# Side-chain edits in a minibinder against a bacterial replication initiation protein

The target was a bacterial replication initiation protein, represented by this sequence: MHNAALELFNERLPHKPYFSDDLHFGVRIAGKERAILAKYIQFNQPHAMFWLGFDVDRAGSAIDWSDRNAPAPTLTITNPENGHAHLLYALENSIRTAPDGKIKPLRYAASVETALRKTSEAAAGYSGLICKHPNHHHWKIAVWQPKLYTLDWLAD

The starting minibinder was: GSREIRTTRNTREFRMQVRDPDSGRLVNVVVINTRTRVTVGDGEEDEEIIIRVIADYPPMRERLLTHALEALAEAPDDVDRFFAIFAAKARQ

The predicted pose of the binder on its target:
Amino acid sequence: MHNAALELFNERLPHKPYFSDDLHFGVRIAGKERAILAKYIQFNQPHAMFWLGFDVDRAGSAIDWSDRNAPAPTLTITNPENGHAHLLYALENSIRTAPDGKIKPLRYAASVETALRKTSEAAAGYSGLICKHPNHHHWKIAVWQPKLYTLDWLAD
Amino acid sequence: GSREIRTTRNTREFRMQVRDPDSGRLVNVVVINTRTRVTVGDGEEDEEIIIRVIADYPPMRERLLTHALEALAEAPDDVDRFFAIFAAKARQ
Repeated sequence: MHNAALELFNERLPHKPYFSDDLHFGVRIAGKERAILAKYIQFNQPHAMFWLGFDVDRAGSAIDWSDRNAPAPTLTITNPENGHAHLLYALENSIRTAPDGKIKPLRYAASVETALRKTSEAAAGYSGLICKHPNHHHWKIAVWQPKLYTLDWLAD
Repeated sequence: GSREIRTTRNTREFRMQVRDPDSGRLVNVVVINTRTRVTVGDGEEDEEIIIRVIADYPPMRERLLTHALEALAEAPDDVDRFFAIFAAKARQ
């Protein structure tokens, strides 16, 4: 049985992802073959946003979104020792983030992200650049929403 | 056959103070940029970069690391420019 969300995550990885096995000791930038083995990995490409990501630092974070009327994440990646999780929402259509990209789609995406962060009570300081690597054995993963999101859907 | 492998490592660091807007604390920050270059016999090169941020107020470390990664994206090959961009982002 294949997990479509995990396959999608791998397909969307940048060519030279940022990665780390321990963020306290820094972040590495090297070839993808090394990055796919790491505990933490960059999940959006440099010029295209394929995912919205959130950091929830509470016990039971993998399911807490349901009690808050947040949309179901595509997947959650949970630290099994403390229950803290990253929530990832896969977008159906990427949003161009290149410097020459359109500003109005970027502003809309930012407003949706802000609303979701508030609804989830996710960490305000989370950058959304690097996440717990869903294919790493250290984490517990769950797929909640197999369908891809539009920003309009997430705004509802 | 065997090929000669050469490894060179260059480490630069930058120190500054940054005020945390949430707590009001002045935080001492060290940003470390280590570039390792591996050369295989006939001049083929590979490169690894390690970015580390040390802050004496841990809640700021993740935000500052984010600023460092953004600075690296803007100046991947110019460490002086990398530090200048980091400093500008960290002070905002």

Binding was never measured, and every structure and outcome described here is a computational prediction.

(1) Ile49Leu, Arg61Thr and Leu65Val together, set against the starting design, were predicted to be equivalent. In the binder's third strand, Leu49 kept both the backbone hydrogen bond and the packing with target Ile29. In its first helix, Thr61 still lay against target His24 but lost the arginine's hydrogen bond. Val65 only grazed target Leu23 and Val27, whereas leucine had rested on Val27. These thinner contacts were tolerated in combination, and the starting design remained the current lead.

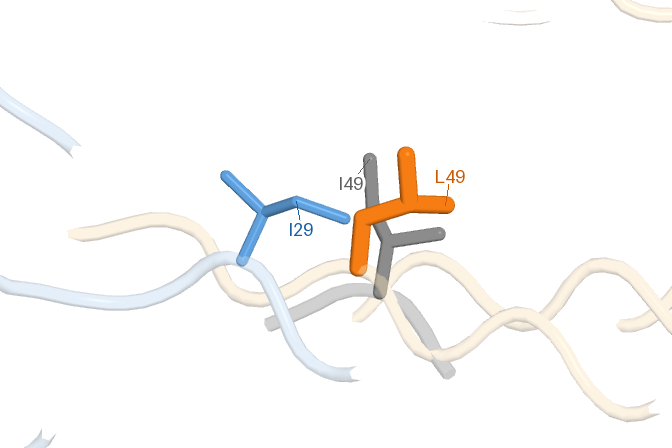
Ile49Leu beside target Ile29, with the old side chain in gray, the new one in orange and the target in blue. The close-ups each come from a single predicted structure, whose polar contacts are dashed; only those that persist from model to model count as bonds in the text.

(2) The Leu65Lys variant was predicted to bind the target far worse. Leu65 had covered target Val27, and with lysine there the binder could not be placed reliably. The likely difficulty was the cost of burying a charged amine against a nonpolar surface. Leucine was retained.

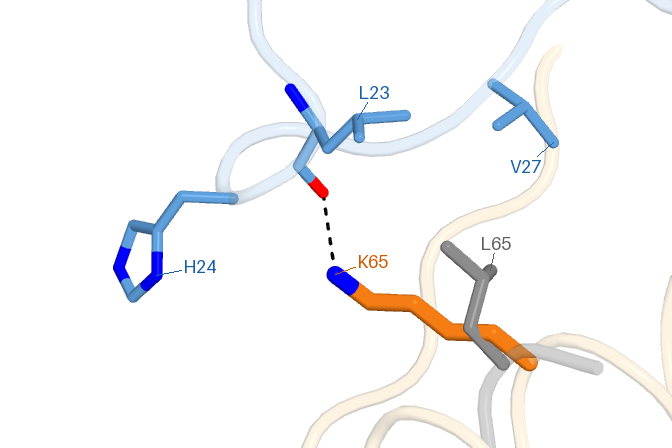
Leu65Lys with target Leu23, His24 and Val27.

(3) The Leu69Phe variant, built from the current lead, was modelled as much the weaker binder. One helical turn beyond position 65, Leu69 had lain against target Tyr18 and Val27, with its backbone hydrogen-bonded to Tyr18. Phenylalanine gave no dependable model of the complex. Since both side chains are hydrophobic, the ring's size or rigid shape was probably at fault, and the edit was dropped.

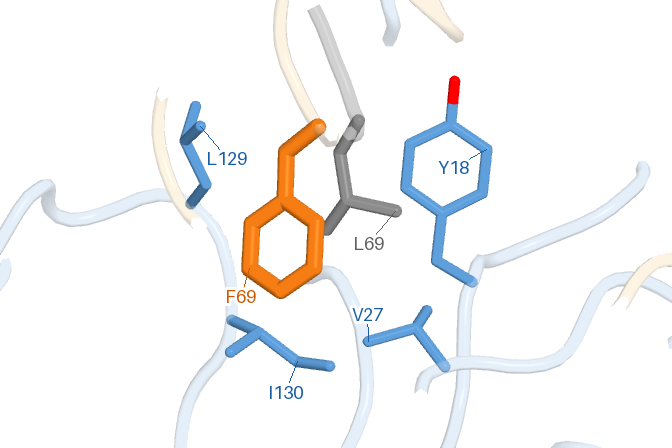
Leu69Phe with target Tyr18, Val27, Leu129 and Ile130.

(4) Ile50Leu, compared with the current lead, gave far stronger predicted binding. In the third strand, isoleucine had touched target Arg28, while leucine reached both Arg28 and Phe25. Moving the branch point one carbon outward may have improved the fit, although the added contact alone hardly explained so large a gain. This variant became the current lead.

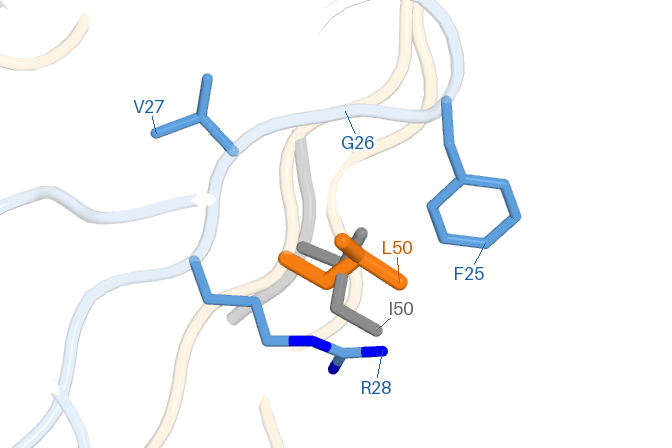
Ile50Leu with target Phe25, Gly26, Val27 and Arg28.

(5) The Arg61Phe variant was expected to bind the target better. In the current lead, Arg61 had no persistent partner on the target, whereas phenylalanine settled against target Leu23 and His24. A flat, nonpolar ring plausibly suited that leucine and imidazole better than a flexible cation did. Binder Leu50 and Arg52 also gained contact with target Gly26, while Leu50 left Phe25. The edit was carried forward.

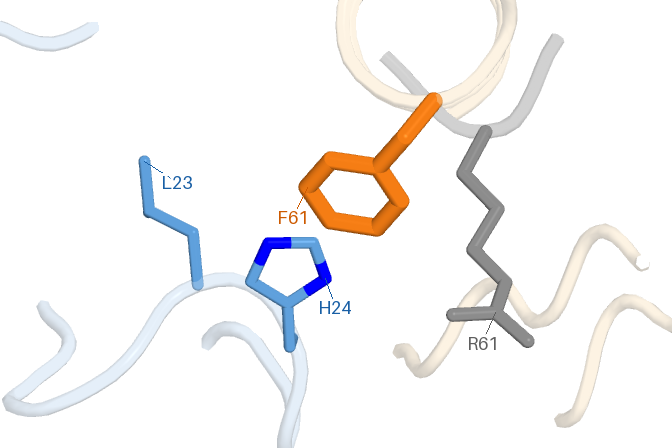
Arg61Phe with target Leu23 and His24.

(6) Made from this new lead, the Leu69His variant was predicted to be by far the weaker binder. Leucine had bridged target Tyr18 and Val27, and histidine yielded no trustworthy bound arrangement. As with phenylalanine, a ring seemed to fit poorly here, with polarity perhaps adding to the cost. Leu69 stayed.

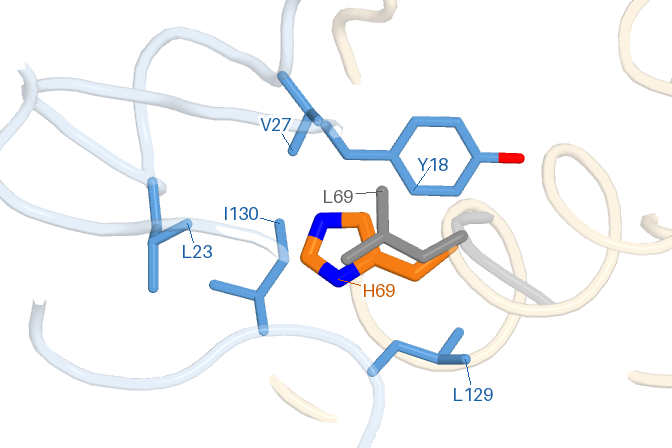
Leu69His with target Tyr18, Leu23, Val27, Leu129 and Ile130.

(7) Phe61Leu, against the current lead, was computed to be far weaker. Leucine failed to maintain the ring's contacts with target Leu23 and His24. Elsewhere, binder Leu50 regained target Phe25, but the binder lost Glu48's salt bridge to target Arg28, Arg52's contact with target Gly26 and Ala73's backbone hydrogen bond to target Tyr18. Hydrophobicity alone appeared insufficient without the ring's reach and broad face, and Phe61 was kept.

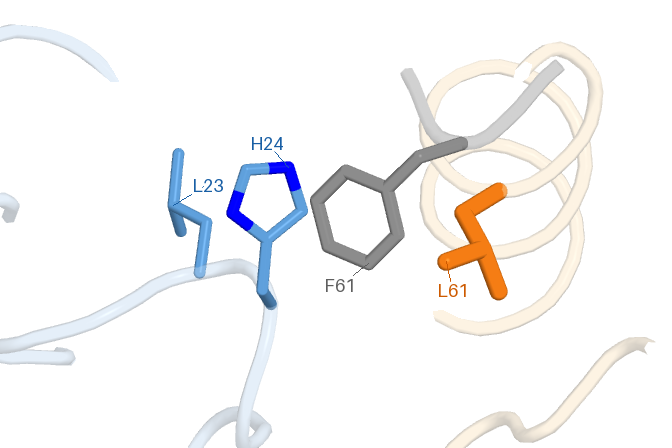
Phe61Leu with target Leu23 and His24.

(8) The Ile49Val variant was predicted to bind about as well as the current lead. Valine, one carbon smaller and also well suited to a strand, preserved the packing and backbone hydrogen bond with target Ile29. The salt bridge from binder Glu48 to target Arg28 disappeared without evident penalty, suggesting that it was dispensable. The lead did not change.

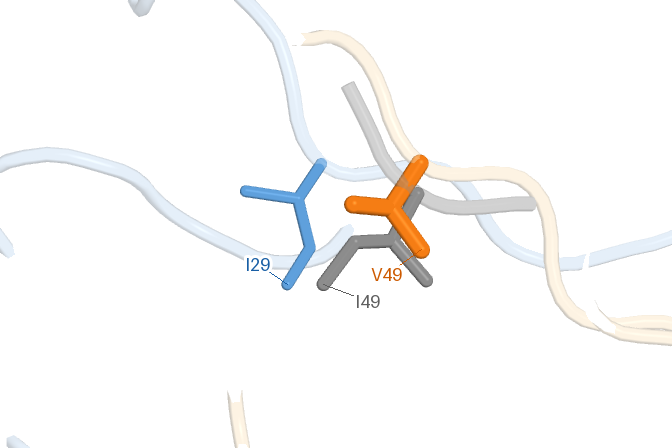
Ile49Val beside target Ile29.

(9) A variant combining Asp46Ile, Ile49Leu and Arg52Met was built from the current lead and modelled as neither stronger nor weaker. Along the binder's third strand, position 46 had no lasting target contact before or after, and Leu49 engaged target Ile29 as isoleucine had. Met52 still lay across target Phe25 and Gly26 but lost arginine's hydrogen bond to the target His24 backbone. Binder Glu48 also parted from target Arg28, as binder Leu72 and Ala73 did from target Tyr18. The surviving strand pairing and packing apparently sufficed, but the edits were not adopted.

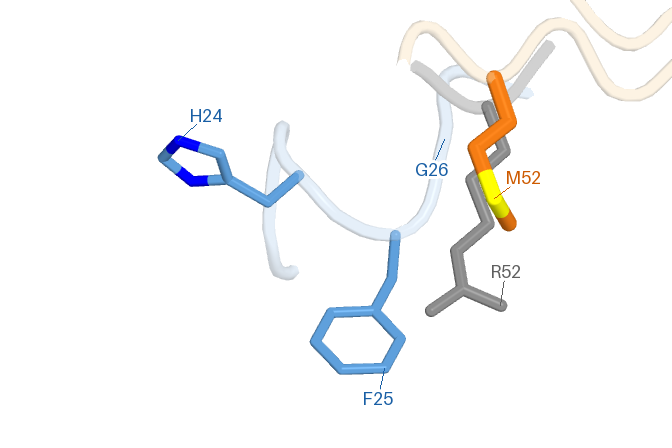
Arg52Met with target His24, Phe25 and Gly26.

(10) Glu62Met and the current lead were equivalent in predicted binding. On the binder's helix, glutamate had placed a negative charge near target Asp55. Methionine removed that charge and touched target Leu23. Both changes looked favorable, so the contacts did not explain the absence of a gain. Glu62 remained.

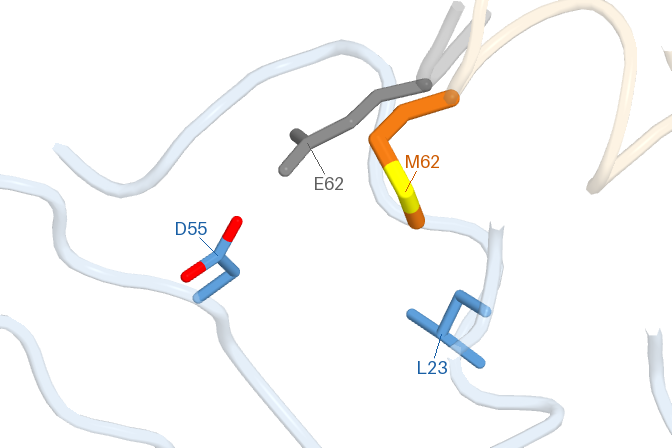
Glu62Met with target Leu23 and Asp55.

(11) The variant carrying Ile49Val, Leu72His and Ala73Gln was predicted to bind the target better. Val49 preserved the contacts with target Ile29, and on the helix His72 lay against target Tyr18 and Ile29, as leucine had. Gln73 kept alanine's backbone hydrogen bond to target Tyr18, while its longer side chain met target Tyr18 and Pro46 and added a hydrogen bond to target Gln42. Binder Ile51 also gained contact with target Ile29. The added contacts offered a plausible explanation, but no single edit could be credited, although Ile49Val alone had been neutral. All three passed into the current lead.

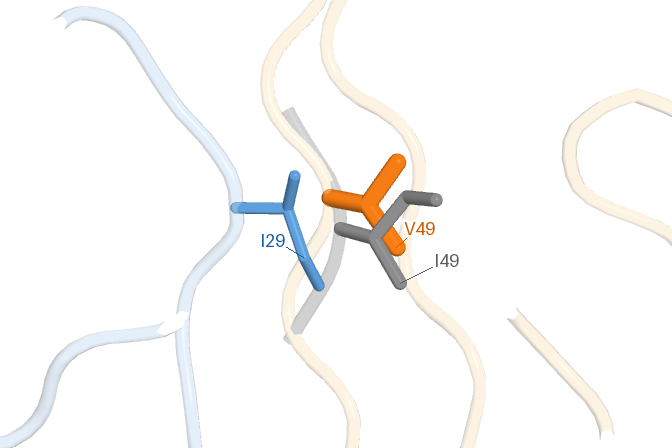
Ile49Val, one of this variant's edits, beside target Ile29.

(12) The Leu69Thr variant, derived from that lead, was computed to be the weaker binder. Threonine touched target Tyr18 and Leu129 but gave up leucine's contact with target Val27 and its backbone hydrogen bond to Tyr18. Binder His72 gained a hydrogen bond to that tyrosine, while binder Asp46 lost a salt bridge to target Lys16. A short, polar side chain probably filled this nonpolar site incompletely, and leucine was again retained.

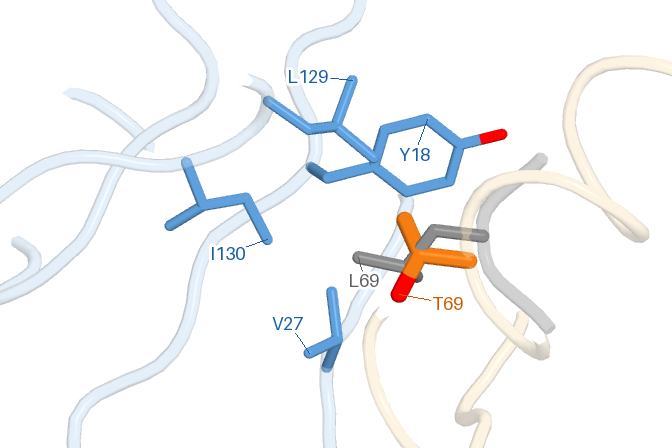
Leu69Thr with target Tyr18, Val27, Leu129 and Ile130.

(13) Leu50Thr, set against the current lead, was predicted to be about equal. Leucine had rested on target Gly26 and Arg28, whereas threonine only brushed these and Val27. Binder Asp46 switched its salt bridge from target Lys16 to Arg34, and binder Leu69 reached target Ile130. Threonine branches at the same carbon as isoleucine, so neither branching nor close packing fully accounted for leucine's earlier advantage. Leu50 stayed.

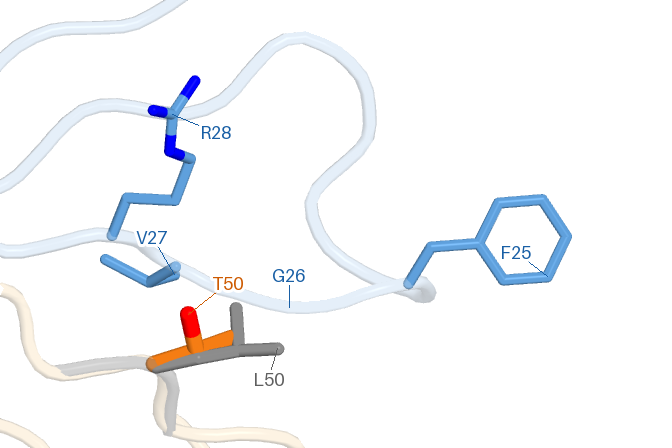
Leu50Thr with target Phe25, Gly26, Val27 and Arg28.

(14) The variant with Glu47Trp, Phe61Gly and Leu65Tyr was expected to bind far worse. In the strand, Trp47 preserved the backbone hydrogen bond to target Lys16. Gly61 lost the ring's contacts with target Leu23 and His24. Tyr65 exchanged leucine's packing against target Leu23 for a hydrogen bond to that residue's backbone, and lay against target Gly26 and Val27. Binder Leu69 also met target Leu129. Replacing Phe61 with glycine, a poor helix former, was a likely contributor in view of Phe61Leu, but the edits were not separated. None was kept.

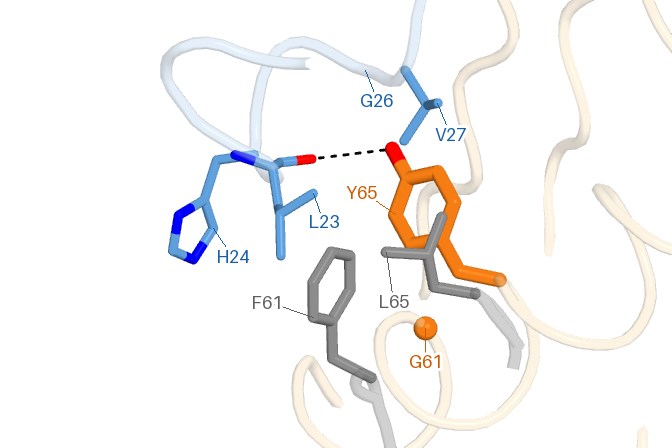
Leu65Tyr and Phe61Gly with target Leu23, His24, Gly26 and Val27.

(15) Built from the current lead, the Glu70Trp variant was neither stronger nor weaker in prediction. From the helix, glutamate had only skimmed target Leu129. Tryptophan lay against it and hydrogen-bonded to the backbone of target Ser127. Binder Leu69 also reached target Leu129, while binder Gln73 lost its packing against target Tyr18. The changes may have offset one another, or this target loop may have had little to offer. The edit was set aside.

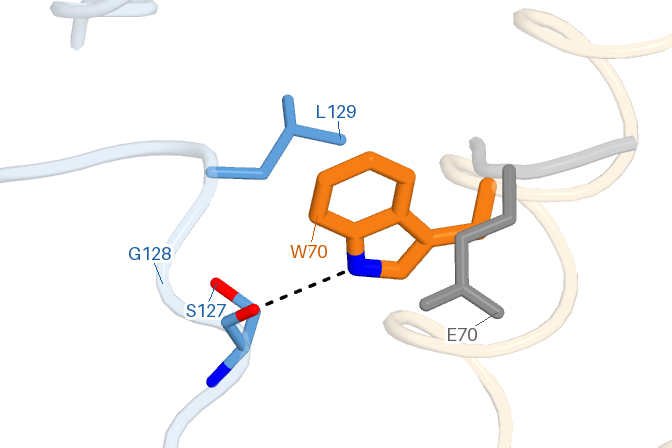
Glu70Trp with target Ser127, Gly128 and Leu129.

(16) Glu70Asp, compared with the current lead, was modelled as equivalent. Like glutamate, the shorter acid made only glancing contact with target Leu129, while binder Leu69 picked up target Leu129 and Ile130. Tolerance of both aspartate and tryptophan suggested that position 70 was peripheral. The lead was unchanged.

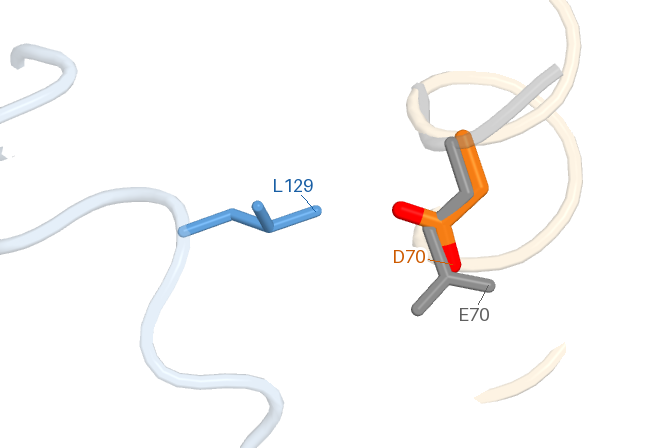
Glu70Asp beside target Leu129.

The best design overall was variant 11, which differed from the start by Ile49Val, Ile50Leu, Arg61Phe, Leu72His and Ala73Gln. Its interface was modelled with confidence, and its predicted binding was far stronger than that of the starting design. Its sequence was: GSREIRTTRNTREFRMQVRDPDSGRLVNVVVINTRTRVTVGDGEEDEEVLIRVIADYPPMFERLLTHALEAHQEAPDDVDRFFAIFAAKARQ

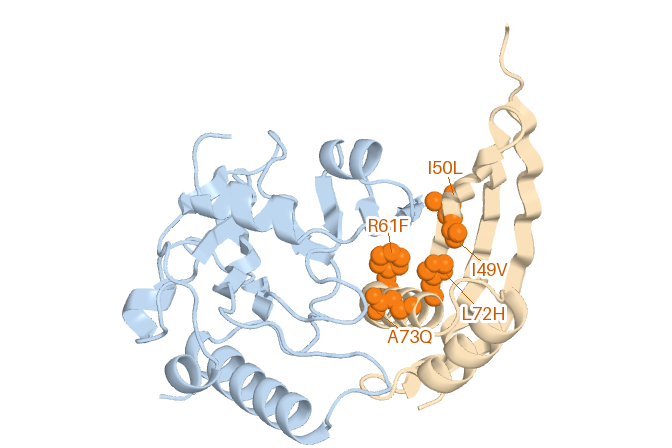
The whole final complex, with the target in pale blue, the binder in pale orange and the side chains that differ from the start as orange spheres.

The predictions favored a binder that paired a strand with the target and laid a helix alongside it. Binder positions 49 and 51 made backbone hydrogen bonds to target Ile29 and Val27, and position 49 accepted isoleucine, leucine or valine. Position 50 strongly preferred leucine to isoleucine, although threonine matched leucine in a later background. Acids at 46 and 48 complemented target Lys16, Arg28 and Arg34, but individual salt bridges appeared expendable.

On the helix, the predictions favored phenylalanine at 61 against target Leu23 and His24, an aliphatic residue at 65 over target Val27, and leucine at 69 against target Tyr18 and Val27. Binder His72 and Gln73, beside target Tyr18, were favored as a set with Val49, while added contacts at 62 and 70 brought no clear benefit. The choices to avoid were lysine at 65, a ring or a short polar side chain at 69, and a smaller residue in place of Phe61.